User: How does this 94-residue minibinder sit on its target, a bacterial DUF4258 domain-containing protein?

Starting design: LKHSPESAERFAKLSPFARRVVSRIEADLEADLERMFAEGKSYDEMESATLTAFEKLYDKYIRLPITSDEAILIFRMLDDFFDDVVEELERRAQ

Target: MHSTRFGLPVVLTEHARLRMAERSMDAALVLEIIDTGIFKDAGKGHCWLYKHFDDRADNLLCVAAVIENALVVKTIMHHWEPLP

Model: It binds mainly through two helices. Helix 3 lies against the target's His15, Arg19, Lys74 and Met77, while helix 4 sets Ile72 and Phe75 on the strands around the target's Trp48. The structures are computed and every binding outcome is a prediction drawn from them, with nothing measured.

User: What does Ser48Asn do?

Model: Ser48, on the binder's helix 3, rests against the target's His15 and hydrogen-bonds to it. With Asn, the design is predicted to bind more weakly than the start. No reliable bound arrangement emerges, so contacts cannot explain why.

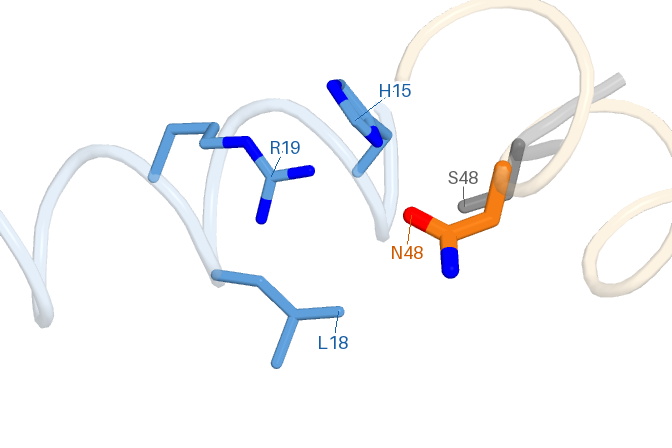
Ser48Asn is shown with the old side chain in gray, the new one in orange, and the target's His15, Leu18 and Arg19 in blue. These views use one predicted model apiece and draw its polar contacts as dashes; a bond that most other predictions lack is treated as absent in the text.

User: And Thr52Gln, a turn along the helix?

Model: The binder's Thr52 hydrogen-bonds to the target's Arg19. Predicted binding is weaker than for the start. Gln only grazes the target's His15 and Arg19, probably because its longer side chain carries the polar group past the bonding position.

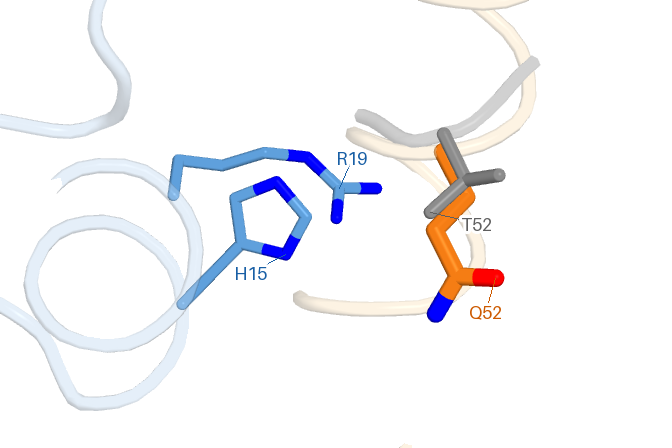
Thr52Gln appears beside the target's His15 and Arg19.

User: What about Ser48Glu?

Model: This swap again replaces the serine bonded to the target's His15, and the design is predicted to bind more weakly than the start. Glu keeps those contacts and adds a salt bridge to the target's Arg19, so the contacts leave the loss unexplained. Together with Asn, it suggests that a small residue suits this spot.

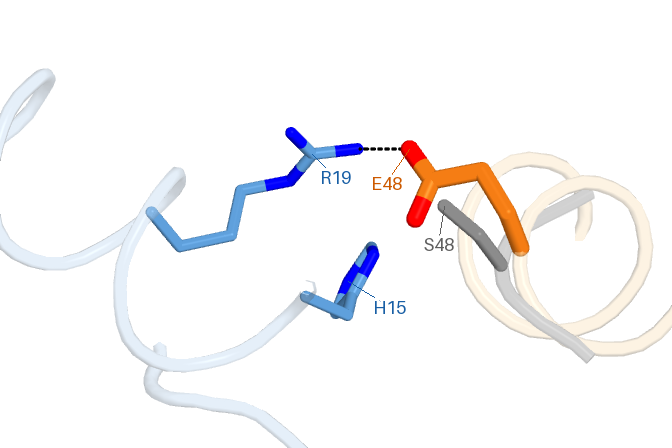
Ser48Glu is drawn with the target's His15 and Arg19.

User: How does Tyr61Arg fare?

Model: Tyr61, at the end of the binder's helix 3, has no lasting contact with the target. The Arg design is predicted to bind more tightly and becomes the current lead. Arg forms a salt bridge with Glu81 in a target loop, and that charge pairing plausibly helps. Elsewhere, the binder's Asp79 gains a salt bridge to the target's Lys74.

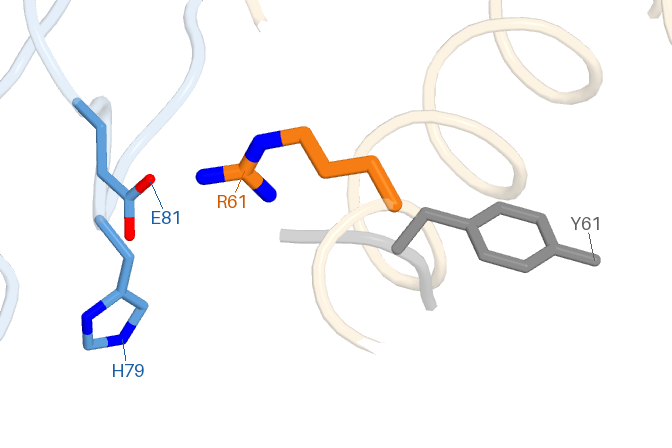
Tyr61Arg is shown near the target's His79 and Glu81.

User: What happens with Tyr58Met and Ile62Pro together?

Model: Tyr58, on helix 3, lies against the target's Met77 and Trp80 and hydrogen-bonds to its Glu81 backbone. Ile62, in the following binder loop, makes no persistent contact in the current lead. Predicted binding is much stronger, and both swaps carry forward.

Met58 only brushes the target's Met77 and Trp80, as Pro62 does its Glu81. However, the binder's Ser68 now meets the target's Trp80 and Pro82 and forms a backbone hydrogen bond with its Pro84. A slimmer side chain and a stiffer loop may let this target segment settle closer, though neither swap can be credited alone.

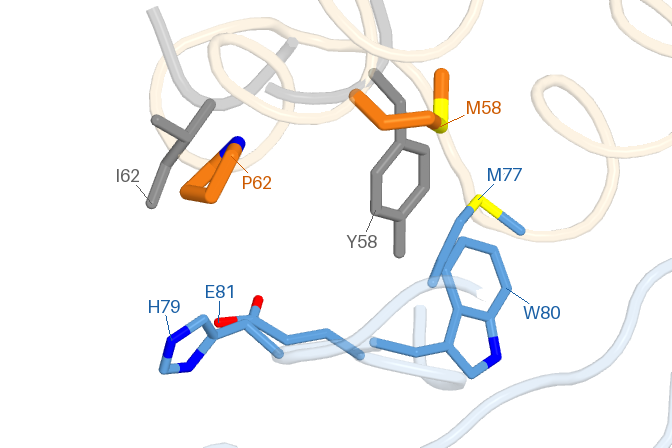
Tyr58Met and Ile62Pro appear with the target's Met77, His79, Trp80 and Glu81.

User: And Glu47Leu with Ser48Arg?

Model: On helix 3, Glu47 forms a salt bridge with the target's Lys74, and Ser48 bonds to its His15. This design is predicted to bind far more weakly than the current lead. Leu hardly reaches the lysine, while Arg leans on the target's His15 and Leu18 without the hydrogen bond. Losing both polar links is the likely cost.

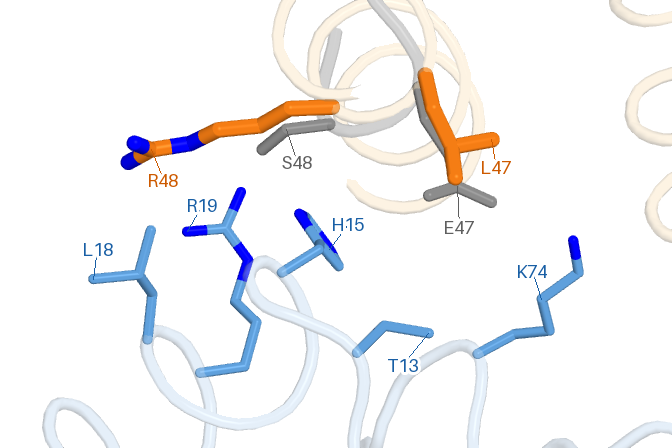
Ser48Arg and Glu47Leu are drawn among the target's Thr13, His15, Leu18, Arg19 and Lys74.

User: What comes of Thr52His plus Ile72Trp?

Model: Thr52 bonds to the target's Arg19, and Ile72, on helix 4, nestles against its Lys40, Ala42 and Trp48. The pair makes predicted binding much weaker. His keeps the hydrogen bond and Trp additionally reaches the target's Cys47, but the binder's Ser68 loses its bonds to the target's Pro84. The added bulk may shift the binder, with either swap potentially responsible.

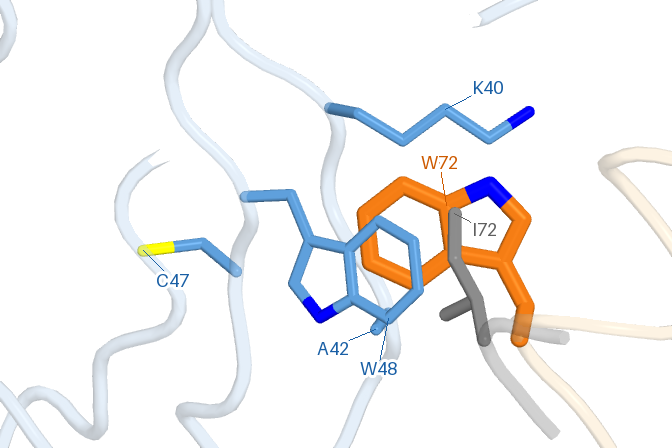
Ile72Trp is shown against the target's Lys40, Ala42, Cys47 and Trp48.

User: How about Glu47Trp and Ser68Glu?

Model: Glu47 pairs with the target's Lys74. Ser68, on helix 4, touches the target's Trp80 and Pro82 and bonds to its backbone at Pro82 and Pro84. Predicted binding is far weaker than for the current lead. Trp lies along the lysine but cannot pair with its charge, and Glu68 keeps only a contact with Pro82. Lost polar bonds at both sites probably contribute.

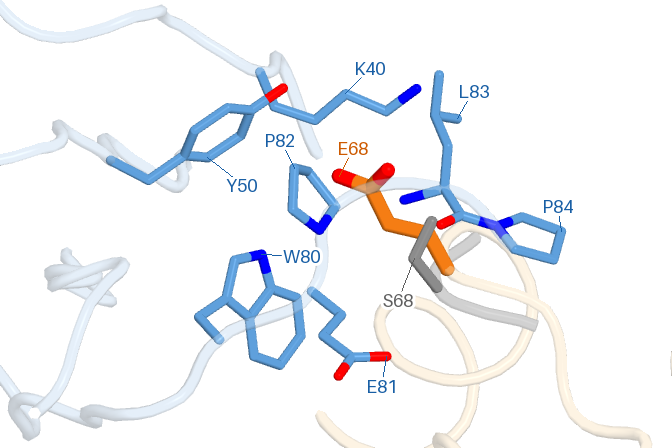
Ser68Glu appears with the target's Lys40, Tyr50 and the stretch from Trp80 to Pro84.

User: What do Leu51Ile and Glu55Arg do?

Model: Both sit on helix 3. Leu51 touches the target's His15, while Glu55 hydrogen-bonds to its His15 and Thr75 and forms a salt bridge with its Arg19. The design is predicted to bind much more weakly. Its placement is uncertain, but a positive charge facing Arg19 is a plausible cause. The share due to Ile is unknown.

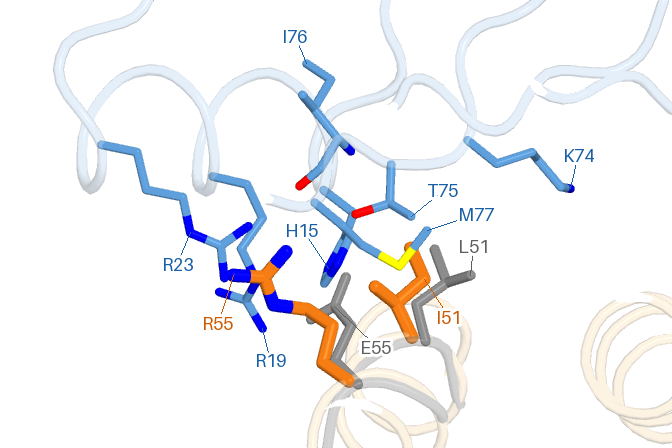
Glu55Arg and Leu51Ile are laid onto the earlier design's pose, near target residues including His15, Arg19, Arg23 and Thr75.

User: What if Ser68Glu comes with Leu51Val?

Model: In the current lead, Leu51 touches the target's His15 and Ser68 holds its loop around Pro82 and Pro84. With these swaps, predicted binding is weaker. Val contacts the target's His15 and Thr75, while Glu68 again loses the backbone bonds. That repeated loss hints that Glu fits poorly here, although it never appears alone.

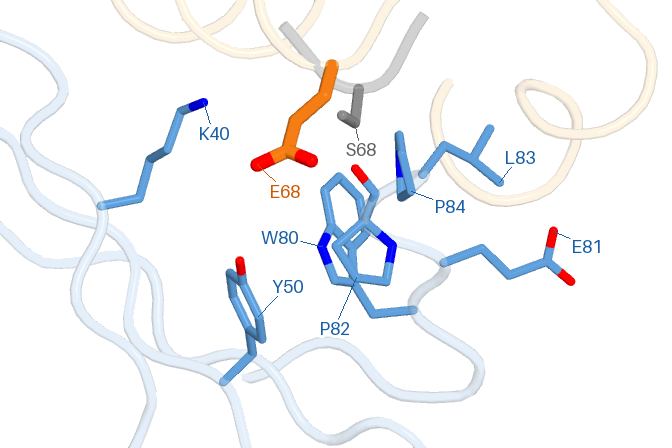
Ser68Glu is drawn beside the target's Lys40, Tyr50 and Trp80 through Pro84.

User: And Glu55Trp by itself?

Model: The binder's Glu55 links the target's His15, Arg19 and Thr75. The Trp design is predicted to bind far more weakly. There is no dependable model of its interface, but a bulky neutral ring seems unlikely to replace a carboxylate that both accepts hydrogen bonds and pairs with a positive charge.

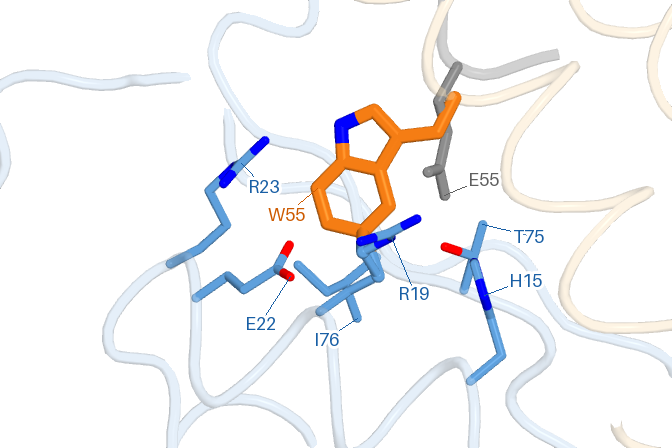
Glu55Trp is shown with target residues including His15, Arg19, Glu22 and Thr75.

User: What about Glu6Tyr with Ile72Met?

Model: Glu6, on helix 1, forms a salt bridge with the target's Lys44, and Ile72 sits against its Lys40, Ala42 and Trp48. Predicted binding is about the same, so the current lead stays. Tyr rests on the lysine without the salt bridge, and Met adds a contact with the target's Asp41. The swaps may each be neutral, or they may cancel.

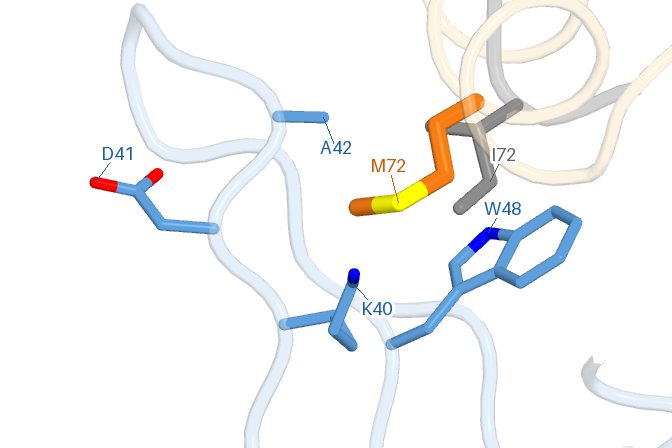
Ile72Met appears with the target's Lys40, Asp41, Ala42 and Trp48.

User: How does Ile72Leu compare?

Model: It replaces the same isoleucine on the target's Lys40, Ala42 and Trp48. This design is predicted to bind more tightly and takes over as the current lead. Leu retains those neighbors and adds the target's Asp41 and Cys47. Leu and Ile are the same size but branch differently, so shape is the likely reason. Reaching Cys47 is no guarantee, since the Trp72 design does that too.

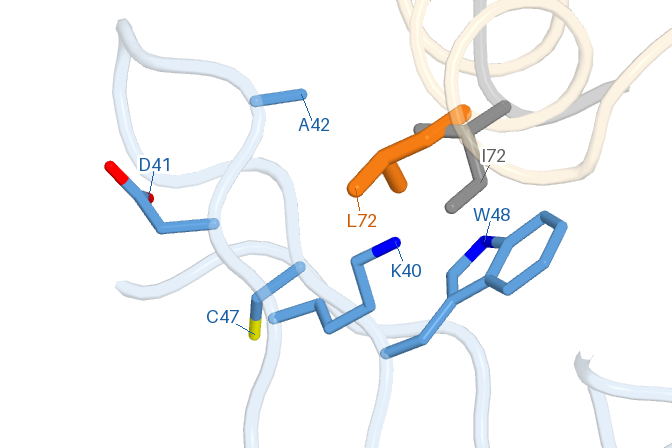
Ile72Leu is drawn against the target's Lys40, Asp41, Ala42, Cys47 and Trp48.

User: What follows from Phe54Tyr and Arg76Ala?

Model: Phe54, on helix 3, contacts the target's Trp48 and Met77. Arg76, on helix 4, bonds to the target's backbone at Ala42 and Gly43 and lies along its Gly43, Lys44 and His46. Predicted binding is stronger, and both swaps join the current lead.

Tyr keeps the Met77 contact and hydrogen-bonds to Trp48, while Ala touches only His46. The new bond may help, as may removing a positive charge near the target's Lys44, but the two effects cannot be separated.

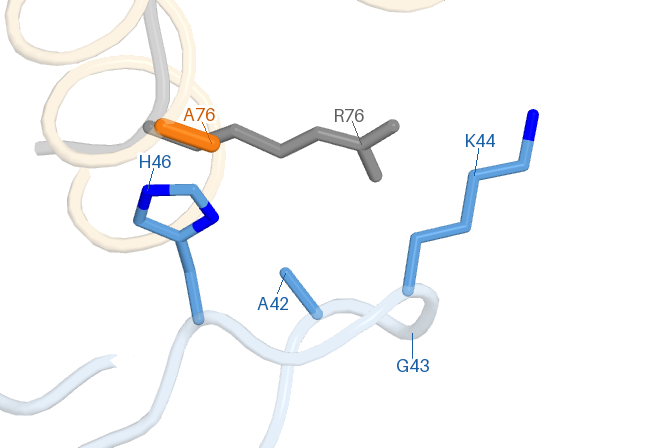
Arg76Ala is shown by the target's Ala42, Gly43, Lys44 and His46.

User: And Arg61Val with Leu73Pro?

Model: The binder's Arg61 now rests on the target's Leu83, and Leu73 just skims its Ala42. The design is predicted to bind much more weakly than the current lead. It cannot be placed on the target with confidence. Proline lacks the backbone hydrogen that a helix needs and may distort helix 4, though losing Arg could also matter.

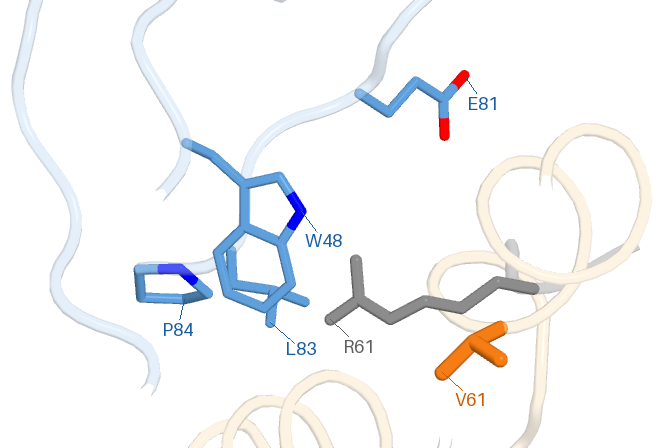
Arg61Val appears near the target's Trp48, Glu81, Leu83 and Pro84.

User: What about Arg61Lys and Phe75Ser?

Model: Arg61 touches the target's Leu83, while Phe75, on helix 4, sits among its His46, Ala64, Ala65 and Lys74. Here predicted binding is far weaker, and neither swap is kept. Lys finds no stable partner, and Ser scarcely reaches His46. Removing the ring from the target's strands probably costs the most, but no design isolates that swap.

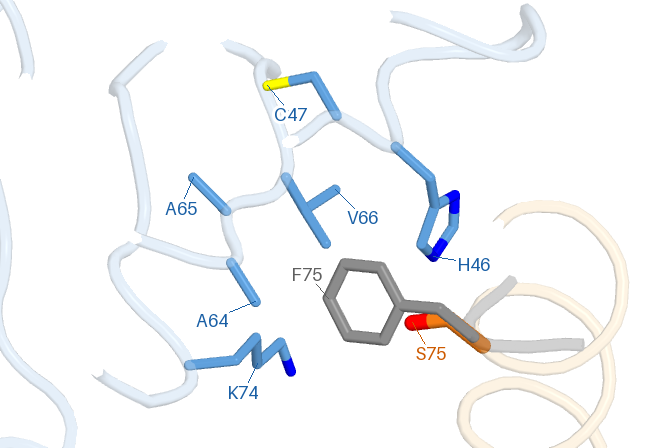
Phe75Ser is drawn with the target's His46, Cys47, Ala64, Ala65, Val66 and Lys74.

User: Which design comes out best overall?

Model: The one carrying Phe54Tyr, Tyr58Met, Tyr61Arg, Ile62Pro, Ile72Leu and Arg76Ala, which is predicted to bind far more tightly than the start.

Its sequence is: LKHSPESAERFAKLSPFARRVVSRIEADLEADLERMFAEGKSYDEMESATLTAYEKLMDKRPRLPITSDEALLIFAMLDDFFDDVVEELERRAQ

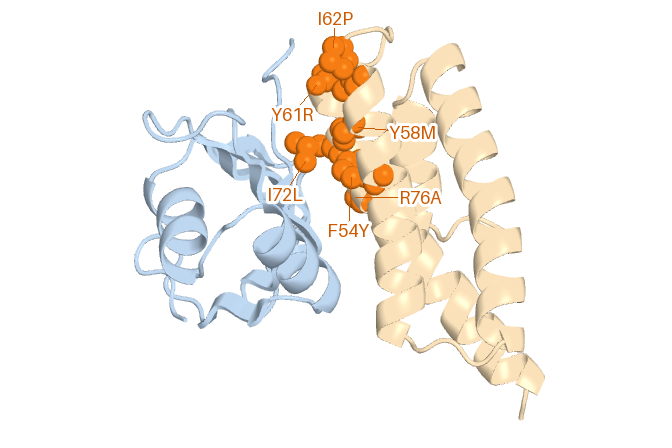
The whole final complex shows the target in pale blue and the binder in pale orange, with side chains that differ from the start as orange spheres.

User: So what does this target want from a binder?

Model: Along helix 3, the predictions favor matched polar groups: Glu47 for the target's Lys74, a small Ser48 for its His15, Thr52 for its Arg19, and an acidic Glu55 joining its His15, Arg19 and Thr75. On helix 4, they favor hydrophobic Leu72 and aromatic Phe75 against the target's strands, with a small Ser68 beside the backbone of its Leu83 and Pro84.

Arg is favored over Tyr at binder position 61. Met58 with Pro62, and Tyr54 with Ala76, are supported only as pairs.

The predictions argue against larger side chains at binder positions 48 and 52 and against losing the acid at 55. Less certainly, because the evidence comes from paired swaps, they also disfavor losing the charge at 47 or the ring at 75, and placing Glu at 68, Trp at 72 or proline within helix 4.